# Reading a nanobody interface on an ascorbate-specific EIIA protein

The starting design is a 113-residue nanobody whose three binding loops lie across helices and loops of its target, the ascorbate-specific PTS system EIIA component from Eubacteriales. Every structure and outcome here is a computed prediction, with nothing measured at the bench.

Target: MYLAKESIEFGYEAADWRDAVRQAGKLLLNAGAITESYIDAMINMVEAEGAYMLVAPGVAMPHARPQDGALKNGISYLTLKTPVFFPQKDDNPITLLIGVAAIDNRIHLKVMRIAAAVLKDDVELEKLKNISDTEYIFHLLNG

Starting nanobody: QVQLVESGGGLVQPGRSLRLSCAASGYTGSIFYTAWYRQAPGKQRELVASIVNPGITDYADSVKGRFTISRDNGKNTVYLQMNSLKPEDTAVYYCNVLPRDYWGQGTQVTVSS

Folding the sequences together gives this model.
Amino acid sequence: MYLAKESIEFGYEAADWRDAVRQAGKLLLNAGAITESYIDAMINMVEAEGAYMLVAPGVAMPHARPQDGALKNGISYLTLKTPVFFPQKDDNPITLLIGVAAIDNRIHLKVMRIAAAVLKDDVELEKLKNISDTEYIFHLLNG
Amino acid sequence: QVQLVESGGGLVQPGRSLRLSCAASGYTGSIFYTAWYRQAPGKQRELVASIVNPGITDYADSVKGRFTISRDNGKNTVYLQMNSLKPEDTAVYYCNVLPRDYWGQGTQVTVSS
Repeated sequence: MYLAKESIEFGYEAADWRDAVRQAGKLLLNAGAITESYIDAMINMVEAEGAYMLVAPGVAMPHARPQDGALKNGISYLTLKTPVFFPQKDDNPITLLIGVAAIDNRIHLKVMRIAAAVLKDDVELEKLKNISDTEYIFHLLNG
Repeated sequence: QVQLVESGGGLVQPGRSLRLSCAASGYTGSIFYTAWYRQAPGKQRELVASIVNPGITDYADSVKGRFTISRDNGKNTVYLQMNSLKPEDTAVYYCNVLPRDYWGQGTQVTVSS
């Protein structure tokens, strides 16, 4: 529904958590979902609030506020070649980022419910982290 | 094992306040998306309030201006402050944490004169 195929990337080599979040935001930018200022806002929220968006083992869902530059609803899907660690979260190596641009909380809830169907089960989560099939991810998250 | 425990329910007169708590234990992630639902006898469970982070909350129209959802990250606890309670607010209140979709057992709120 909100995931474009061009917003899916596998095996990105991130230098650190900032690079990972910026790349997840770039996938939203390239799909026309956000402005560049939204990317900066996503990073600033982590710096200000800490790693608020670590939603499951190995999974982060970075986002910012609609007024920070969300143009339309969208998600991005980014897997990392090597894990990154967020500030003060040394016990949760992140390999999957699902970037979120949403214009209201209703859409955030919808994205969370889609993610719940996928991230609910540790076995399914581990399979997801190892998938490099764009069509599979596109249909799974848009279904 | 993850457990969500609701507390703070009870019997109160109309116009009074209650503060519900949802405390998470055994949870290794952050309480990221948390919602309060309620279910009155014979009715469907309905969303009351939700919080994603300090700047993003949402409320059912029937509770707007009376209820406030908040979070204490240090205690891994979400709260629902319920002011100006009405008999129509009588229900079992549940907390829910997404995306892992954990649910508490519920706490009864009864508003009766």

Numbering runs sequentially along each chain, without an antibody scheme. Residues belong to the binder unless introduced as the target's.

In CDR1, F32 nestles among target Y52, M53, V55, H63 and M112. CDR2 meets target H63 and N105, while CDR3 follows the helical stretch from target M112 to D122. This design is our baseline until a variant improves on it.

## CDR3 and the flanking loops

Q: N53 touches target Y52 and hydrogen-bonds to target H63, L98 leans on target M112 and R113, and P99 sits among target V55, A115, A116 and L119. Should N53V, L98S and P99I together bind worse than the baseline?

A: Yes, predicted binding is worse. V53 keeps target Y52 but loses the hydrogen bond, S98 only grazes target R113, and I99 retains just target V55 and A116. Any of these losses could contribute.

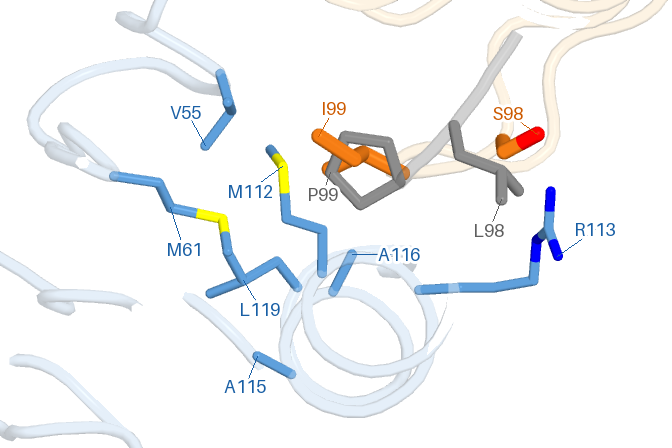
P99I and L98S near target V55, R113 and A116, with old side chains gray, new ones orange and target residues blue. The close-ups each come from a single predicted structure, whose polar contacts are dashed; the text counts only contacts that most of the models share.

Q: S30 grazes target A51, Y52, L54 and K89, P54 rests on target E49, and D101 brushes target K120. Do S30D, P54S and D101Y weaken or strengthen the grip?

A: They greatly weaken the predicted grip, and no reliable placement emerges. Removing a negative charge near target K120 may matter, but no replacement can be singled out.

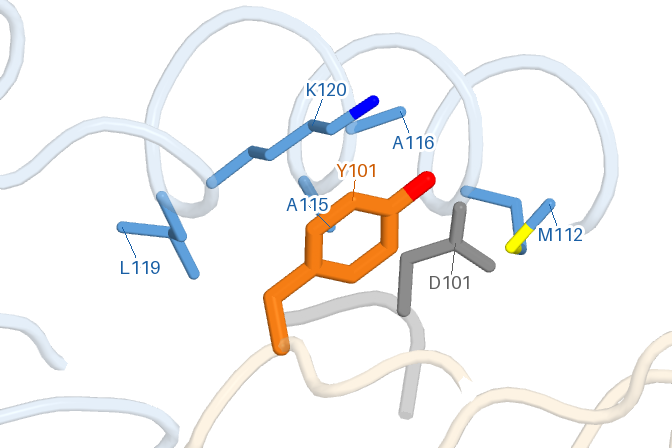
D101Y near target A116, L119 and K120.

Q: G29 skims target L54, P99 fits against target V55 and A116, and D101 borders target K120. Does the variant with G29M, P99F and D101W hold on more tightly?

A: Seemingly not; its modelled grip loosens sharply and its position is uncertain. Two large rings in this short CDR3 may be hard to accommodate against the helix.

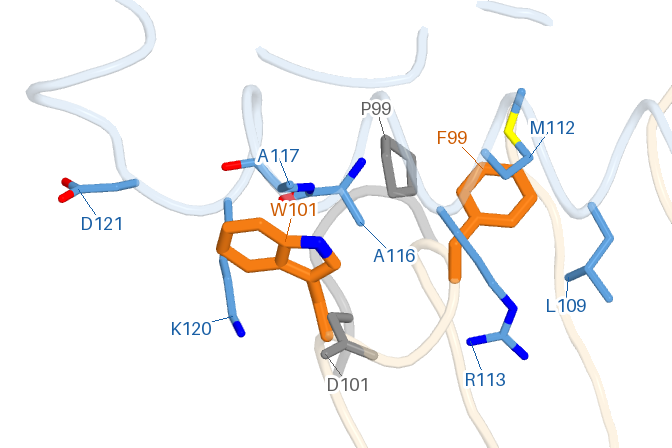
P99F and D101W laid onto the baseline's pose, near target R113, A116 and K120.

Q: I56 and D58 both touch target N105, while P99 covers the hydrophobic patch around target A116. Would I56H, D58L and P99A disrupt binding?

A: Yes, predicted binding is severely disrupted, with no dependable arrangement to inspect. Alanine lacks proline's ring and backbone restraint, which may loosen CDR3 just as CDR2 is altered.

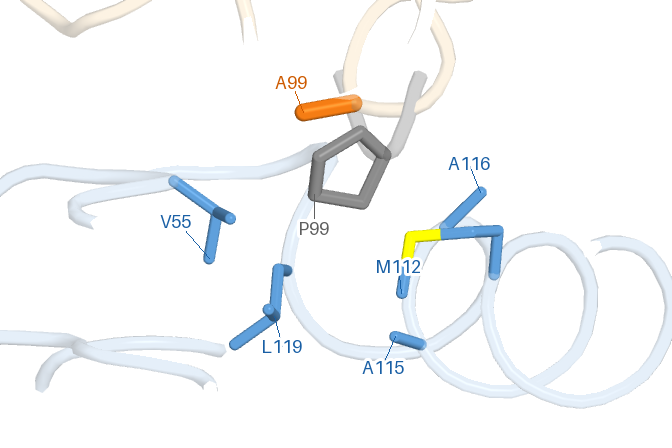
P99A laid onto the baseline's pose, near target V55, A116 and L119.

Q: Y33 lies against target L109 and M112, L98 against target M112 and R113, and P99 against target A116 and L119. How do Y33D, L98P and P99W rate?

A: Harmful, most likely: computed binding falls, and the pose is unresolved. Proline 99 has now given way to small, branched and aromatic residues without success. That suggests it suits its place, although other replacements accompany each attempt.

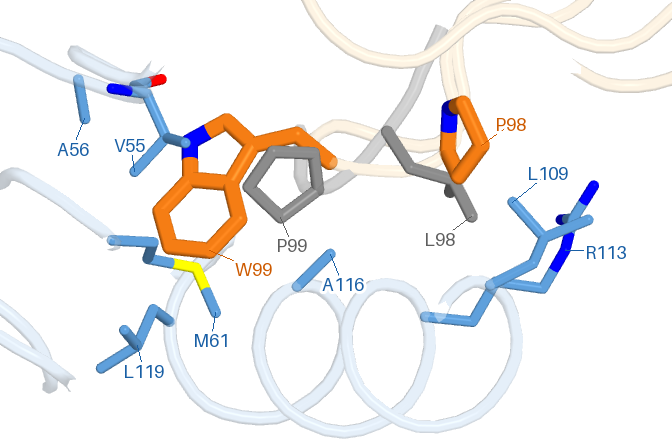
P99W and L98P near target V55, R113 and A116.

## CDR1 and CDR2 along the target helix

Q: S30 lightly meets target Y52 and K89, Y33 covers target L109 and M112, and I56 touches target N105. Should S30T, Y33E and I56P bind worse than the baseline?

A: Yes, binding is expected to be worse, and the new contacts cannot be trusted. Glutamate at 33, like aspartate, plausibly makes a poor substitute for a ring lying on hydrophobic side chains.

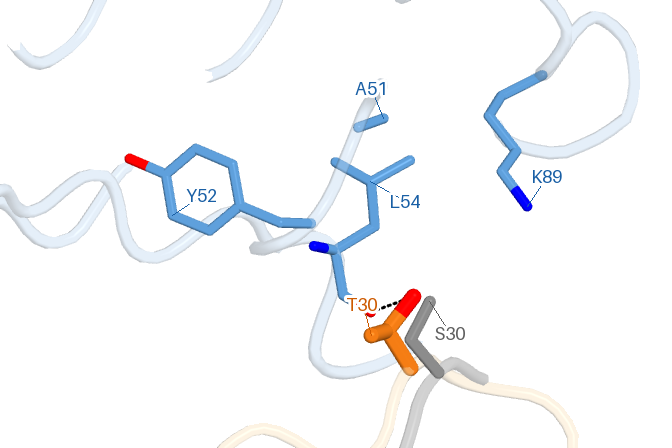
S30T near target A51, Y52, L54 and K89.

Q: F32 sits between target V55, H63 and M112, with Y33 on target L109. R100 hydrogen-bonds to the backbone of target L119 and forms a salt bridge with target D122. Do F32M, Y33R and R100H weaken or strengthen the grip?

A: They weaken it greatly in the prediction, leaving no credible pose. Two aromatic surfaces disappear, and mostly neutral histidine is unlikely to sustain the salt bridge.

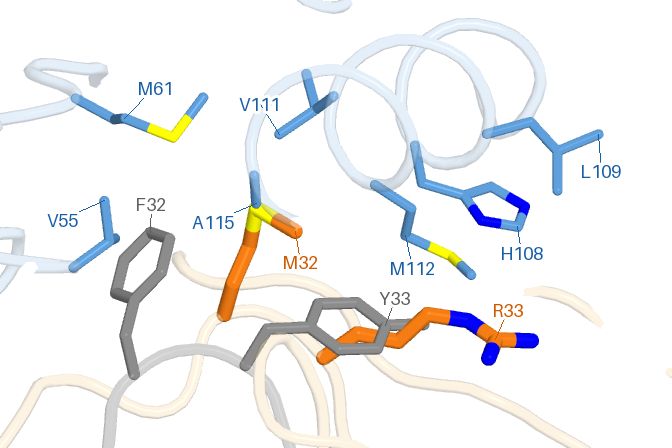
F32M and Y33R near target V55, L109 and M112.

Q: Y27 just reaches target V55. The backbone of T57 hydrogen-bonds to target N105, which D58 also touches. Does the variant with Y27R, T57P and D58P hold on more tightly?

A: Seemingly not; its predicted grip loosens and its placement is doubtful. Proline has no backbone amide hydrogen, and two in succession may distort this strand.

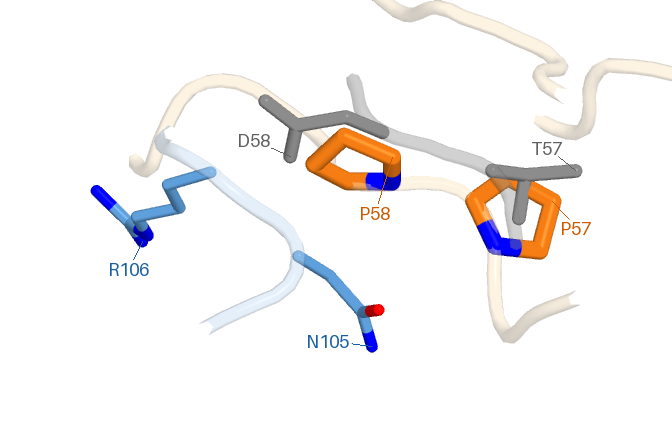
D58P and T57P near target N105 and R106.

Q: I56 contacts target N105, L98 contacts target M112 and R113, and D101 skims target K120. Would I56D, L98P and D101N disrupt binding?

A: Yes, computed binding suffers badly. With no settled pose, the contacts offer no explanation, though losing two hydrophobic side chains is a plausible cost.

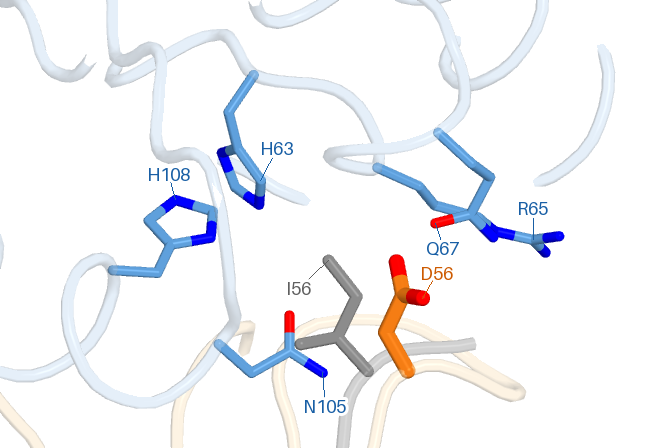
I56D near target R65, N105 and H108.

## The histidine pocket and the charged rim

Q: N53 touches target Y52 and hydrogen-bonds to target H63, while R100 engages target L119, K120 and D122. How do N53S and R100K rate?

A: Beneficial, most likely: predicted binding improves, and both replacements enter the baseline. S53 keeps those contacts and also nestles against target H63. K100 preserves the salt bridge to target D122, with its hydrogen bond moving to the backbone of target K120.

Elsewhere, S30 bonds to target K89, Y33 gains target R113 and V52 gains target L109, while I56 leaves target N105 and P99 leaves target A115. Similar chemistry in smaller side chains may let the loops settle better, though neither replacement is tested alone.

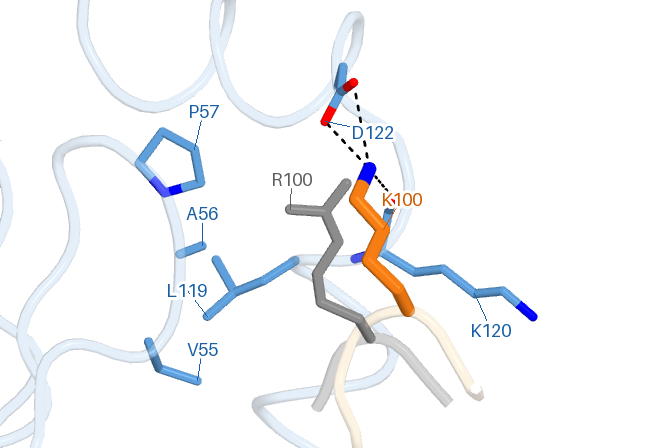
R100K near target L119, K120 and D122.

Q: Now S30 hydrogen-bonds to target K89, Y33 rests on target L109 and hydrogen-bonds to target R113, and P54 touches target E49. Should S30D, Y33W and P54W bind worse than this baseline?

A: Yes, far worse by prediction, with no trustworthy placement. The two tryptophans may simply demand too much room.

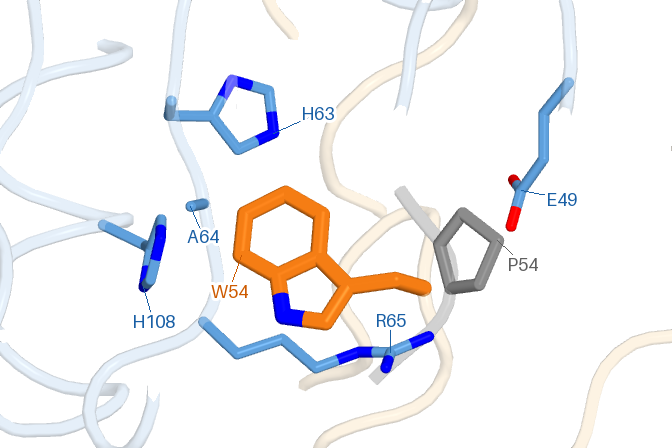
P54W near target E49, H63 and R65.

Q: P54 meets target E49, the T57 backbone bonds to target N105, and L98 lies on target R113 and A116. Do P54Y, T57G and L98M weaken or strengthen the grip?

A: They weaken the modelled grip markedly, and the binder's position is unclear. A large ring at 54 is again suspect, but glycine could also make the strand at 57 too flexible.

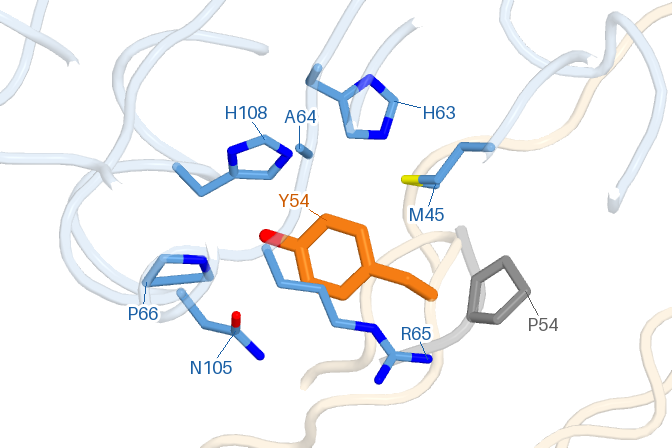
P54Y near target M45, H63 and R65.

Q: F32 occupies a pocket of target M53, V55, M61, H63 and M112. S53 hydrogen-bonds to target H63, and D101 now forms a salt bridge with target K120. Does the variant with F32Y, S53F and D101Y hold on more tightly?

A: Seemingly not; its predicted grip is far looser. Y32 keeps the pocket and adds a hydrogen bond to target H108, F53 bonds to target H63 through the backbone, and Y101 trades the salt bridge for a hydrogen bond to target R113. Meanwhile, S30 releases target K89, and G55 and T57 lose backbone bonds to target N105. The new bonds apparently cannot offset these losses.

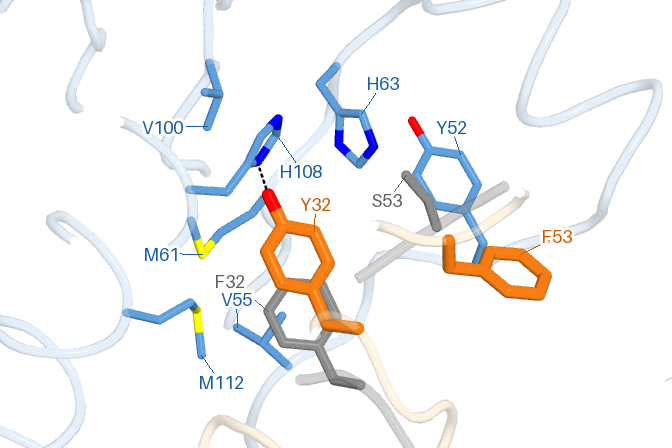
F32Y and S53F near target Y52, H63 and H108.

Q: F32 fills that same pocket, and I56 lies against target R65, H108 and L109. Would F32L and I56P disrupt binding?

A: Yes, predicted binding drops steeply and the binder shifts. L32 reaches the same pocket residues, but P56 only brushes target N105. S30 swaps target K89 for bonds to the backbone of target L54, while Y33 and V52 lose their packing against target R113 and L109, respectively. Proline may unseat CDR2, or leucine may fill the pocket less well than a ring.

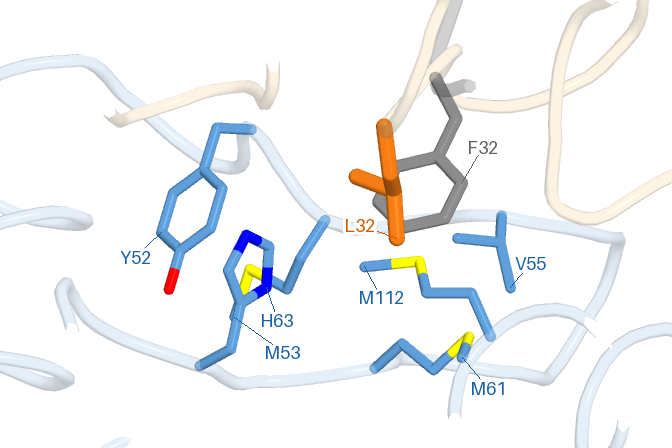
F32L among target M53, V55, M61, H63 and M112.

Q: T28 grazes target D91, Y33 contacts target L109 and hydrogen-bonds to target R113, and D101 pairs with target K120. How do T28L, Y33F and D101L rate?

A: Harmful, most likely, as computed binding declines. F33 keeps the packing but lacks the bonding hydroxyl, and neither leucine finds a lasting partner. V52 gains target H63, but S30 and K100 lose their hydrogen bonds. The polar links to target R113 and K120 probably help.

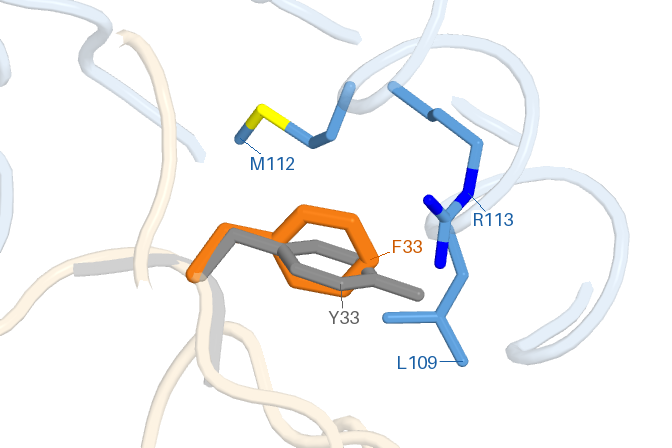
Y33F near target L109, M112 and R113.

## CDR1 and CDR2 against the target loops

Q: G29 has no stable partner, S30 hydrogen-bonds to target K89, and V52 touches target L109 and M112. Should G29Y, S30I and V52A bind worse than the baseline?

A: No, this variant is predicted to bind better, and it becomes the baseline. Y29 rests on target P57, I30 meets target L54, and A52 retains only target M112. S53 now bonds to target H63 through the backbone, P54 moves from target E49 to target M45, and I56 regains target N105 as G55 loses its bond there. New hydrophobic contact from CDR1 may outweigh what is given up.

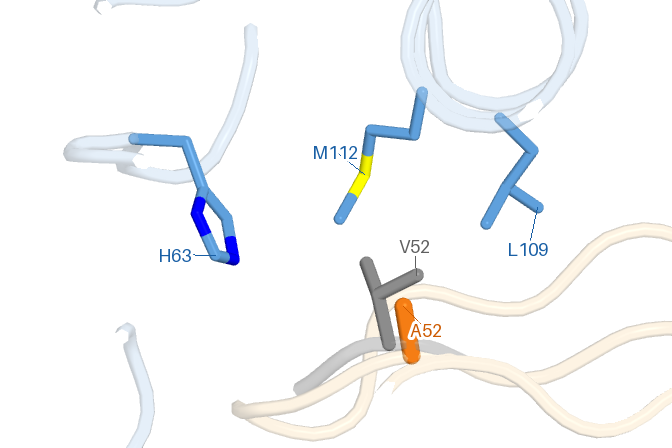
V52A near target H63, L109 and M112.

Q: I31 makes no lasting contact, A52 touches target M112, and P54 lies against target M45 and Y52. Do I31L, A52I and P54S weaken or strengthen the grip?

A: They strengthen the predicted grip, and all three are kept. L31 still has no steady partner, I52 spans target H63, L109 and M112, and S54 touches target Y52 and hydrogen-bonds to target H63. S53 switches its bond to the backbone of target Y52. F32 gains target M53 and D58 gains target L109, while I30 leaves target L54 and L98 leaves target A116.

Fuller packing beside a small polar residue plausibly explains the gain. P54S also appears in an earlier, much poorer variant, so a group's outcome is no verdict on each member.

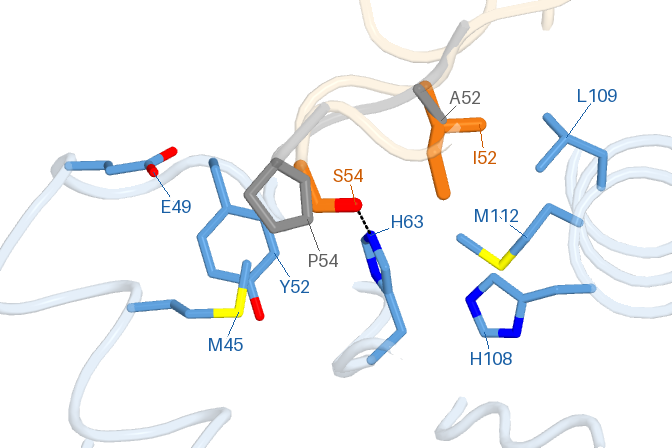
P54S and A52I near target Y52, H63, L109 and M112.

## The whole interface

The best design carries G29Y, S30I, I31L, V52I, N53S, P54S and R100K relative to the start. It is predicted to bind far better, with a confidently modelled interface.

Final nanobody: QVQLVESGGGLVQPGRSLRLSCAASGYTYILFYTAWYRQAPGKQRELVASIISSGITDYADSVKGRFTISRDNGKNTVYLQMNSLKPEDTAVYYCNVLPKDYWGQGTQVTVSS

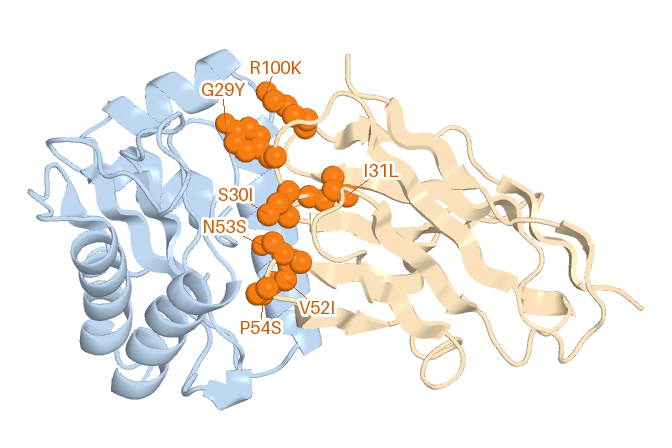
The final complex, with the target pale blue, the binder pale orange and side chains that differ from the start as orange spheres.

What does this target want? The predictions favor a hydrophobic center: phenylalanine at 32 in the pocket by target M61 and M112, isoleucines at 52 and 56 against target L109, and proline at 99 against target V55, A116 and L119. Tyrosine at 29 extends this surface to target P57, while tyrosine at 33 both covers and hydrogen-bonds to target R113.

Around that center, they favor small polar residues at 53 and 54 beside target Y52 and H63, and an undisturbed backbone at 57 and 59 bonding to target N105 and R106. Complementary charges line the rim: D58 and D61 pair with target R106, despite the binder's like-charged K64 nearby, K100 with target D122, and D101 with target K120.

Because replacements always come in groups, the warnings remain inferences. The predictions disfavor large rings at 53, 54 and 99, acids at 33, new prolines at 56 to 58 or 98, and loss of charge at 100 or 101.